# A minibinder against small, acid-soluble spore protein I

The target was small, acid-soluble spore protein I from Bacillales.

Target sequence: MDLNLRHAIMQNVANNTKEQLEDTIEDAIQRGEEKYLPGLGVLFEAIWNHASEQQKDEMLATLEQAVKQQA

Starting binder sequence: MSKKAREALIAFIGQAGEILEFGKKLGLEDVDNLKFDEDKNTMILIDSKGEEKEVDLDDDDEESRRARELRDETFRFLRILKENQ

The predicted pose of the binder on its target:
């Protein structure tokens, strides 16, 4: 058996609605454990690769503010 | 989705992180793929550069016990998720 970790994560969320995806992301973040970070990264990669240039610009503006506030 | 399916999805996301940590302890930079050789009863971890580490699932050391645990948990979560689609 051959298992690709990126593809397995994406296959398992393929039928999630927007609301279910939100719940999954929030739950993984709320747990706060390091082991969830790679999977959250896969989901972010999927968002980024599907986003328009305008959507990327908005996400980057939000991220810039978030990293400034953490200082 | 059911509570059981959602818990299994979250657990599988965490399992990916545990597999990555196990691969790093074996000397890999990351882990893209797992393969299971049923004839040899081994788990093979493969990084993004194609480097492979093979773990014997029949041995009685800590490495083998951890690999069996990772295998069992991964298949359990995937089975639950498949059954609750």
């Amino acid at each position: 058996m051959d298992l690709n970790l990126r593809h397995a994560i994406m296959q398992n969320v393929a039928n999630n609605t927007k609301e279910q995806l939100e719940d999954t992301i929030e739950d993984a973040i709320q747990r706060g454990e390091e082991k969830y970070l790679p999977g959250l990264g896969v989901l972010f990669e999927a968002i980024w690769n599907h986003a328009s240039e305008q959507q990327k610009d908005e996400m980057l503006a939000t991220l810039e503010q978030a990293v400034k506030q953490q200082a | 989705m059911s509570k059981k399916a959602r818990e299994a999805l979250i657990a599988f996301i965490g399992q990916a992180g545990e597999i990555l940590e196990f691969g790093k302890k074996l000397g890999l930079e990351d882990v893209d793929n797992l393969k299971f050789d049923e004839d040899k009863n081994t788990m093979i971890l493969i990084d993004s550069k194609g480097e492979e580490k093979e773990v014997d699932l029949d041995d009685d050391d800590e490495e083998s016990r951890r690999a069996r645990e990772l295998r069992d948990e991964t298949f359990r979560f995937l089975r639950i998720l498949k059954e609750n689609q």

All structures and changes in binding described here were computed, and none was measured.

## Round 1

The binder received serine in place of Gly17, a first-helix residue that grazed target Lys35 and Pro38. The replacement was predicted to be strongly deleterious, and the starting design remained the current lead. No reliable complex emerged, perhaps because the helix lay too close to the target to admit a side chain.

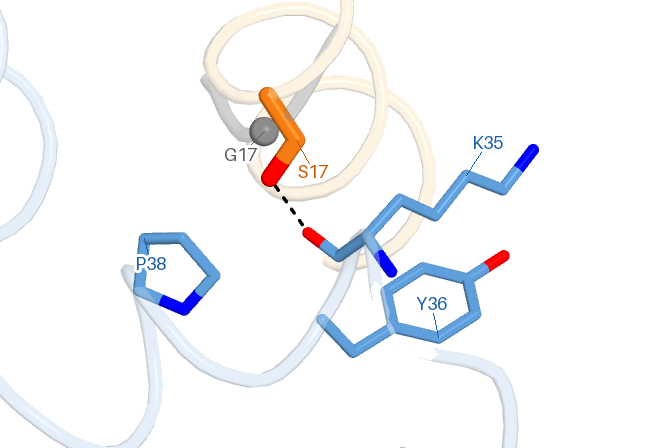
Serine in place of Gly17 near target Lys35, Tyr36 and Pro38, with the old residue gray, the new one orange and target residues blue. Dashes in these pictures mark polar contacts in a single prediction; some don't hold up in repeat predictions, and the text doesn't count them.

## Round 2

Alanine went in place of Phe12, whose ring reached from the first helix to target Ala8 and Ile9. This was a far poorer predicted binder, with no dependable placement on the target. Removing the ring probably left that nonpolar patch uncovered.

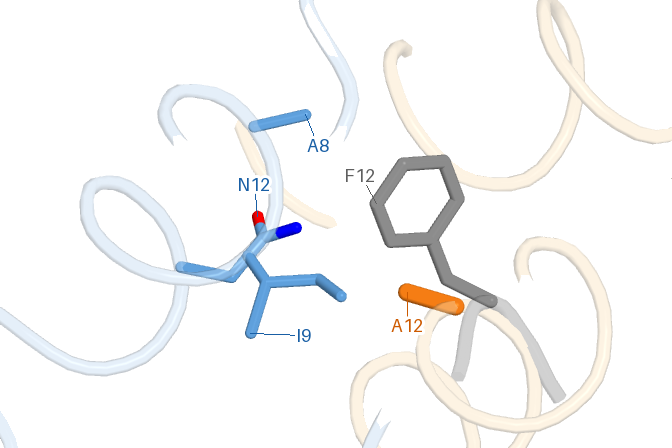
Alanine in place of Phe12, with target Ala8, Ile9 and Asn12.

## Round 3

Alanine was tried in place of Gly14, where the first helix brushed target Lys35 and Tyr36. The prediction was deleterious. The binding geometry became uncertain, and even a methyl group may have disturbed the close approach.

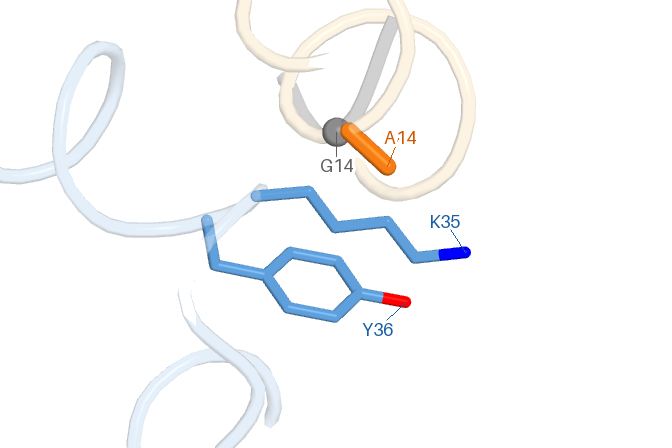
Alanine in place of Gly14, with target Lys35 and Tyr36.

## Round 4

This round put glutamine in place of Gly17, which lightly touched target Lys35 and Pro38. A much poorer predicted binder resulted, without a trustworthy pose. Both short and long polar side chains had now been costly, suggesting a lack of room.

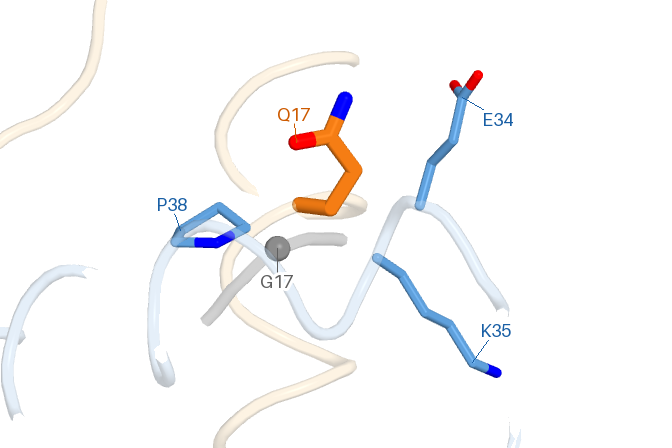
Glutamine in place of Gly17, with target Glu34, Lys35 and Pro38.

## Round 5

Tyrosine was introduced in place of Gly14, which skimmed target Lys35 and Tyr36. It was predicted to be deleterious. The complex could not be modelled with confidence, though the ring plausibly got in the way of the helix settling against the target.

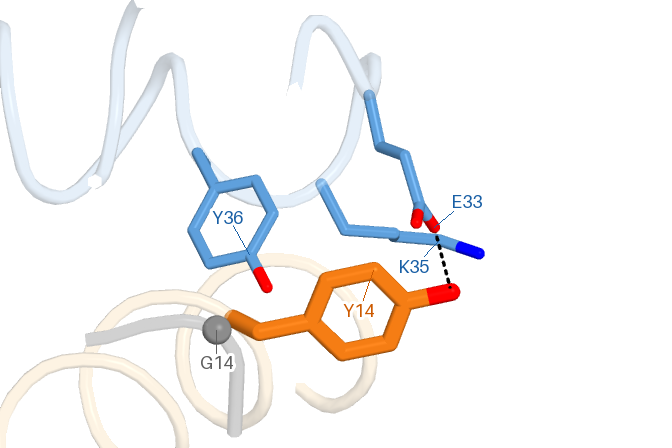
Tyrosine in place of Gly14, with target Glu33, Lys35 and Tyr36.

## Round 6

The first helix took lysine in place of Ile10, which nestled among target Thr24, Asp27, Arg31 and Tyr36. The predicted effect was severely deleterious, and no clear binding mode remained. Despite its charged members, this site probably favored a nonpolar group against its ring and carbon chains.

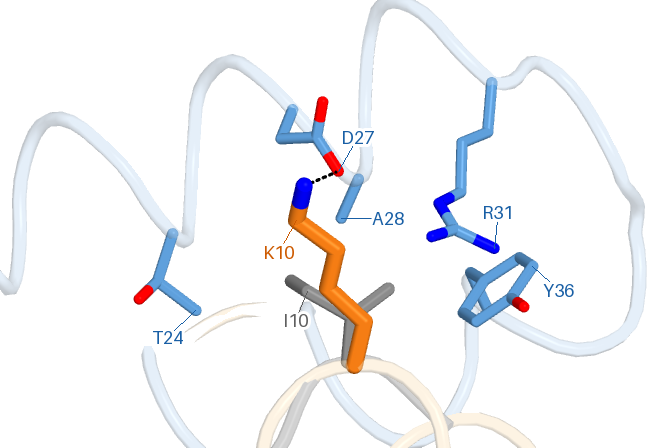
Lysine in place of Ile10, with target Thr24, Asp27, Arg31 and Tyr36.

## Round 7

Lysine went in place of Glu18, a first-helix residue that lay against target Lys35 and formed a salt bridge with it. The reversal was predicted to be neutral and was not kept. Binder Lys18 retained the packing without the bridge, implying that the charge pair contributed little.

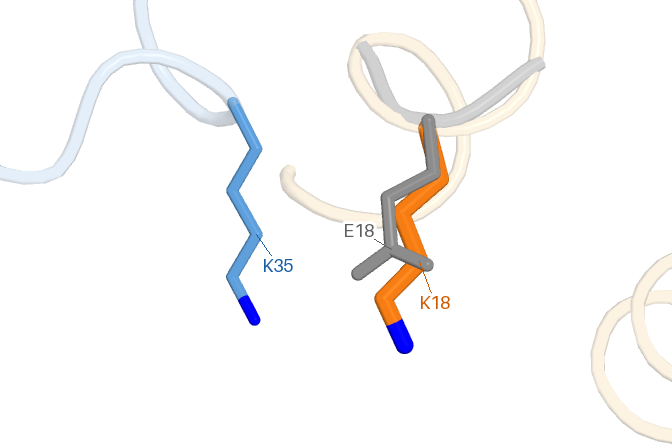
Lysine in place of Glu18, with target Lys35.

## Round 8

The binder's first strand received alanine in place of its own Lys35, which rested on target Asp2. Predicted binding was essentially unchanged, and the current lead stayed. Alanine only grazed target Met1 and Asp2, while binder Asn33 lost its hydrogen bond to target Asp2 and binder Glu7 lost its charge contacts. These interactions appeared dispensable as a set.

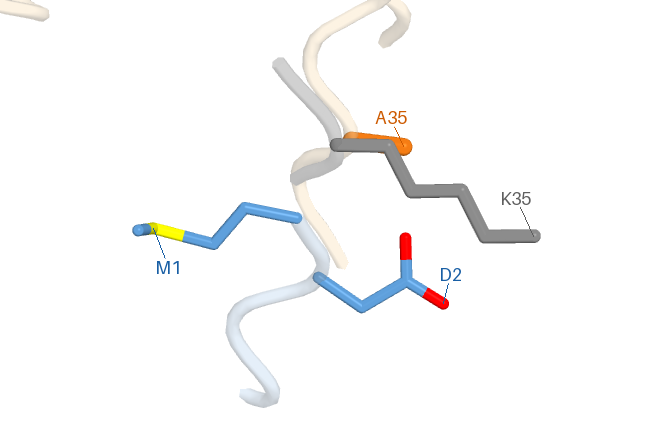
Alanine in place of binder Lys35, with target Met1 and Asp2.

## Round 9

Asparagine was tested in place of Ile10, the residue contacting target Thr24, Asp27, Arg31 and Tyr36. It made a far poorer predicted binder that could not be placed reliably. Asparagine is fairly compact and uncharged, so the likely problem it shared with lysine was polarity.

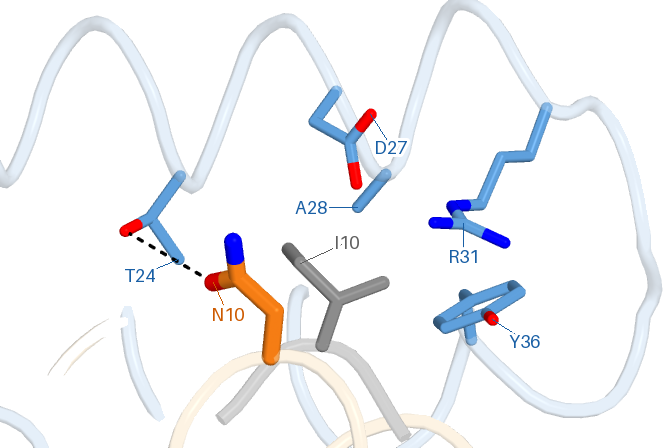
Asparagine in place of Ile10, with target Thr24, Asp27, Arg31 and Tyr36.

## Round 10

Next came leucine in place of Ile10, again amid target Thr24, Asp27, Arg31 and Tyr36. This was predicted to be deleterious, though less so than the polar replacements. The pose was uncertain, but the pattern suggested that both hydrophobicity and isoleucine's branching near the backbone mattered.

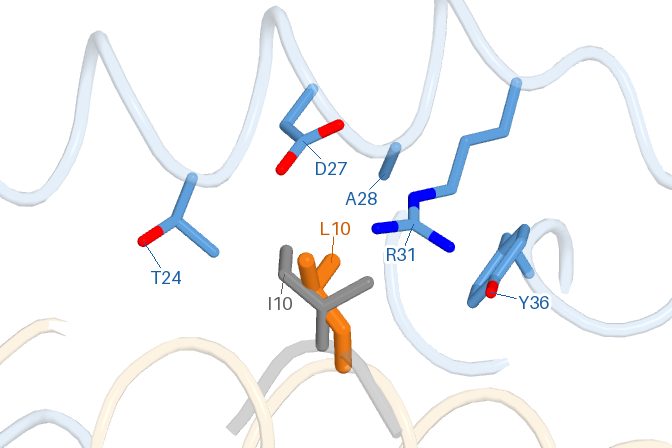
Leucine in place of Ile10, with target Thr24, Asp27, Arg31 and Tyr36.

## Round 11

Asparagine stood in place of Phe12, which had covered target Ala8 and Ile9. The variant was a poorer predicted binder, lacking a well-defined complex. Lost aromatic packing was again the likely cause, although the contacts did not explain why alanine cost more.

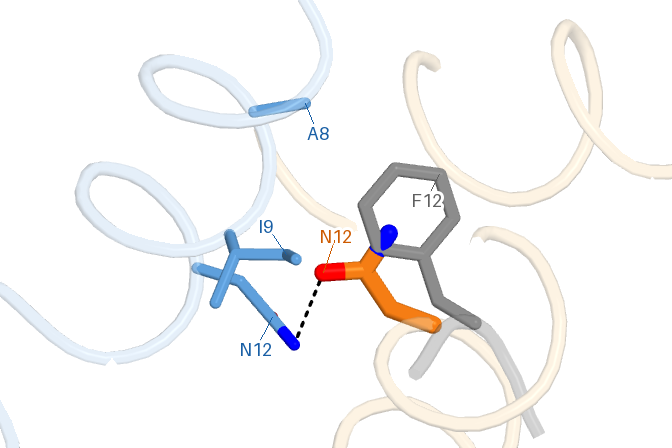
Asparagine in place of Phe12, with target Ala8, Ile9 and Asn12.

## Round 12

The first helix received tryptophan in place of Leu9, which sat against target Asn12, Val13 and Thr24. The replacement was computed to be deleterious. No convincing arrangement was found, possibly because the indole ring was too bulky for leucine's space.

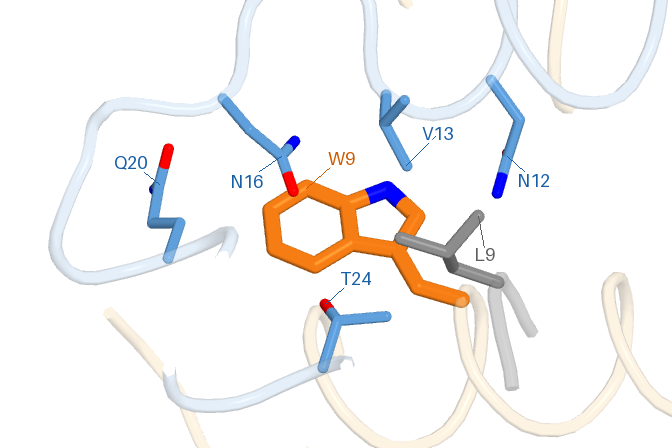
Tryptophan in place of Leu9, with target Asn12, Val13 and Thr24.

## Round 13

Tyrosine went in place of Ala16, a first-helix residue that scarcely reached target Leu5 and Ile9. It was predicted to be strongly beneficial, and this design became the current lead.

Binder Tyr16 packed against target Leu5, Ile9, Pro38 and Gly39. Its ring probably filled a largely nonpolar hollow that alanine had left open, joining two helical stretches of the target. Elsewhere, binder Leu34 shifted its packing from target Leu3 to Leu5, and binder Ile10 lost contact with target Thr24.

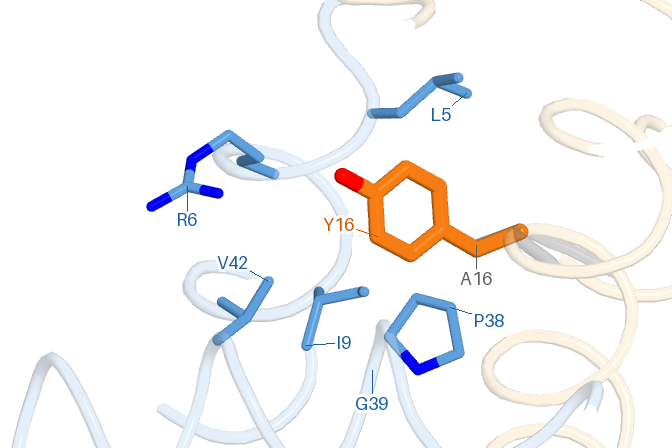
Tyrosine in place of Ala16, with target Leu5, Ile9, Pro38, Gly39 and Val42.

## Round 14

With Tyr16 retained, alanine was put in place of Glu7, a first-helix residue that paired with target Arg31 but lay near the like-charged target Asp27. The prediction was neutral, so glutamate stayed. Alanine made no persistent contact, and removing an attraction together with a repulsion may have cancelled out.

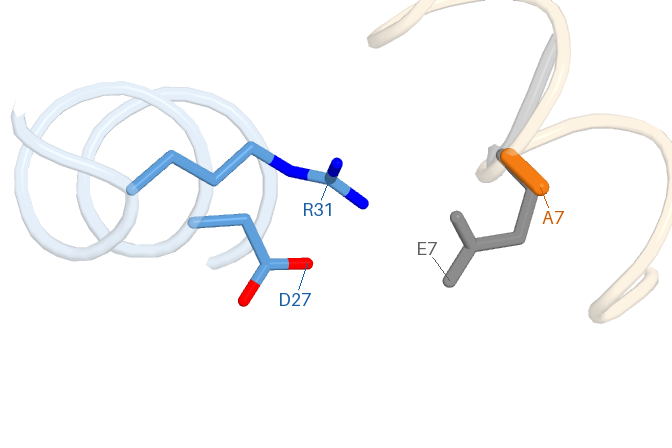
Alanine in place of Glu7, with target Asp27 and Arg31.

## Round 15

Proline was tried in place of Gly14, which made glancing contact with target Lys35 and Tyr36. The result was a much poorer predicted binder than the current lead.

Proline did pack against both residues, but binder Leu9 lost target Val13 and Thr24, and binder Arg6 traded its salt bridge with target Asp27 for hydrogen bonds to target Gln20 and Thr24. Proline lacks the backbone NH that supports a helix, and it may have distorted or displaced this one.

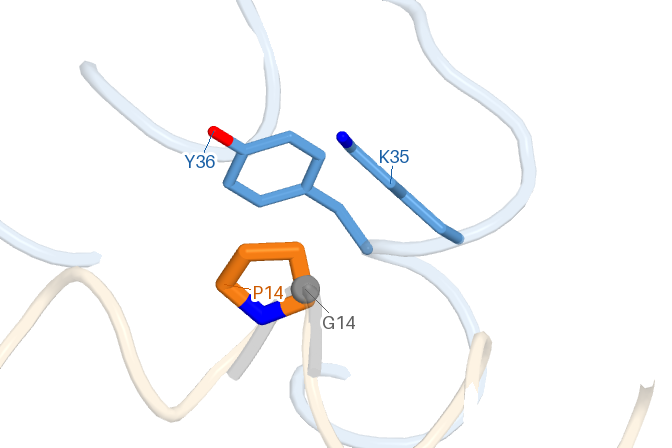
Proline in place of Gly14, with target Lys35 and Tyr36.

## Round 16

Arginine went in place of Ala5, which lay early in the first helix and had no lasting target contact. This was a better predicted binder and became the current lead, carrying both Arg5 and Tyr16.

The arginine hydrogen-bonded to the backbone and side chain of target Asn12. Its length and multiple donor groups probably secured a polar site beyond alanine's reach. Binder Met1 also regained contact with target Gln20, while binder Arg6 lost its salt bridge to target Asp27.

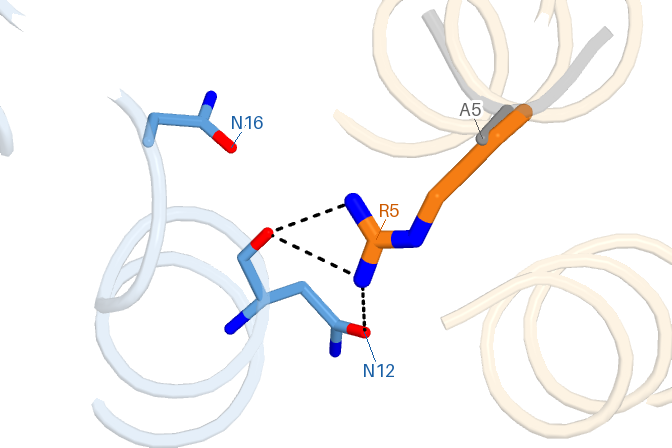
Arginine in place of Ala5, with target Asn12 and Asn16.

## Round 17

The binder's second helix took methionine in place of Leu81, which leaned on target Asn12. The change was predicted to be strongly deleterious and was dropped.

Methionine kept that contact, and binder Arg6, Asn33 and Phe77 gained packing against target Asp23, Leu3 and Asn12, respectively. These contacts did not explain the loss.

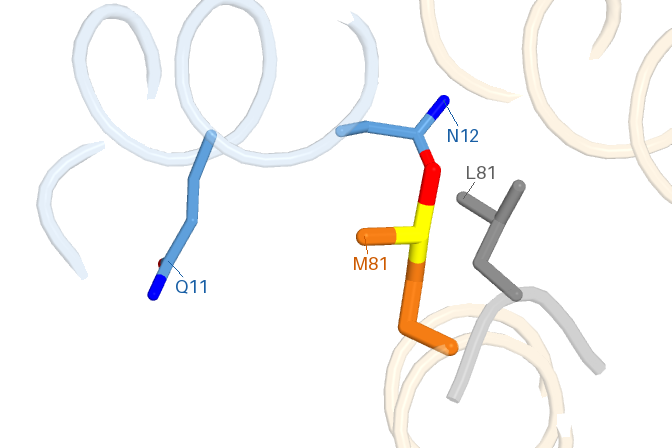
Methionine in place of Leu81, with target Gln11 and Asn12.

## Round 18

Aspartate was introduced in place of Glu18, the salt-bridge partner of target Lys35. The predicted effect was neutral, leaving the current lead unchanged. The shorter acid preserved both packing and bridge, although binder Phe36 no longer packed against target Met1. Position 18 seemed tolerant of changes in length as well as charge.

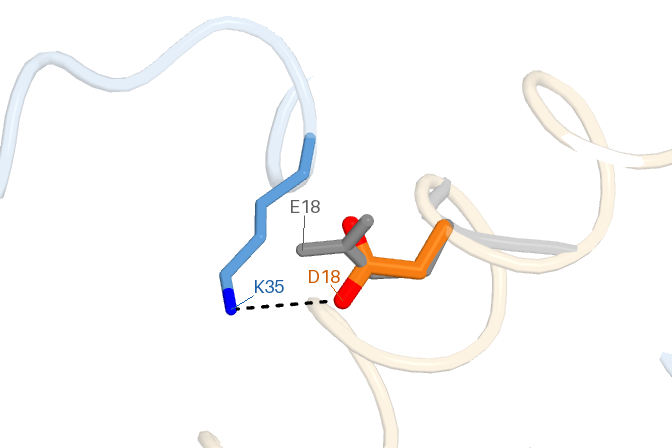
Aspartate in place of Glu18, with target Lys35.

## Round 19

Aspartate went in place of Gly14, which just reached target Lys35 and Tyr36. This gave a far poorer predicted binder with no credible pose. Any attraction to the target lysine was probably outweighed by forcing a charged, helix-disfavoring residue into a close interface.

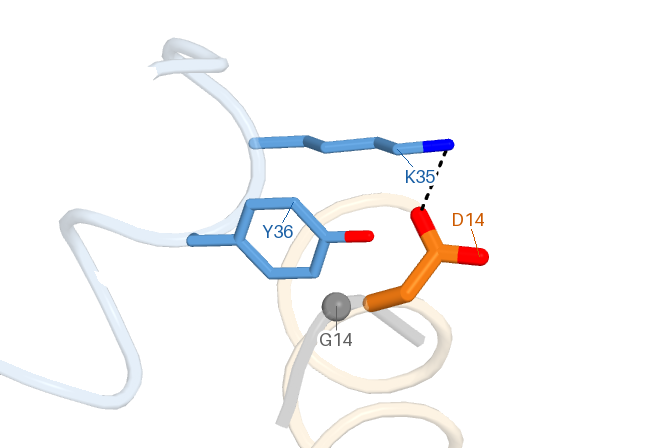
Aspartate in place of Gly14, with target Lys35 and Tyr36.

## The final design

The best design came from round 16, with tyrosine in place of Ala16 and arginine in place of Ala5. It was a far better predicted binder than the start. Its interface was confidently modelled, with binder Tyr16 also reaching target Val42.

Final binder sequence: MSKKRREALIAFIGQYGEILEFGKKLGLEDVDNLKFDEDKNTMILIDSKGEEKEVDLDDDDEESRRARELRDETFRFLRILKENQ

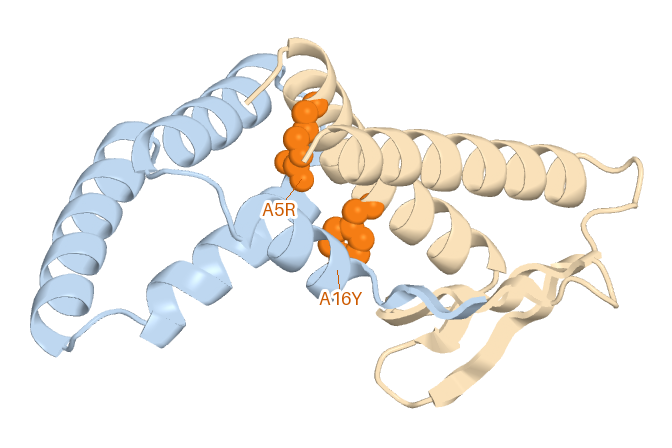
The whole final complex, with the target pale blue, the binder pale orange, and binder Arg5 and Tyr16 side chains as orange spheres.

## What this target wants from a binder

The predictions favored a helix with a closely fitted, mostly nonpolar face. Tyrosine at binder position 16, spanning the target surface from Leu5 and Ile9 to Pro38 and Gly39, gave the largest gain. Alongside it, they favored an aromatic ring at 12, isoleucine at 10, leucine over tryptophan at 9, and a long hydrogen-bond donor, arginine, at 5 to reach target Asn12.

In the model, binder Asp32, Leu34 and Phe36 also formed backbone hydrogen bonds with target Leu5, Leu3 and Met1, although no replacement tested this strand pairing directly.

The predictions disfavored every replacement tried for binder Gly14 and Gly17, polar residues at 10, loss of the ring at 12 and methionine at 81. The charged binder positions 7, 18 and 35 tolerated the changes tried, suggesting that shape and packing mattered more here than those charges.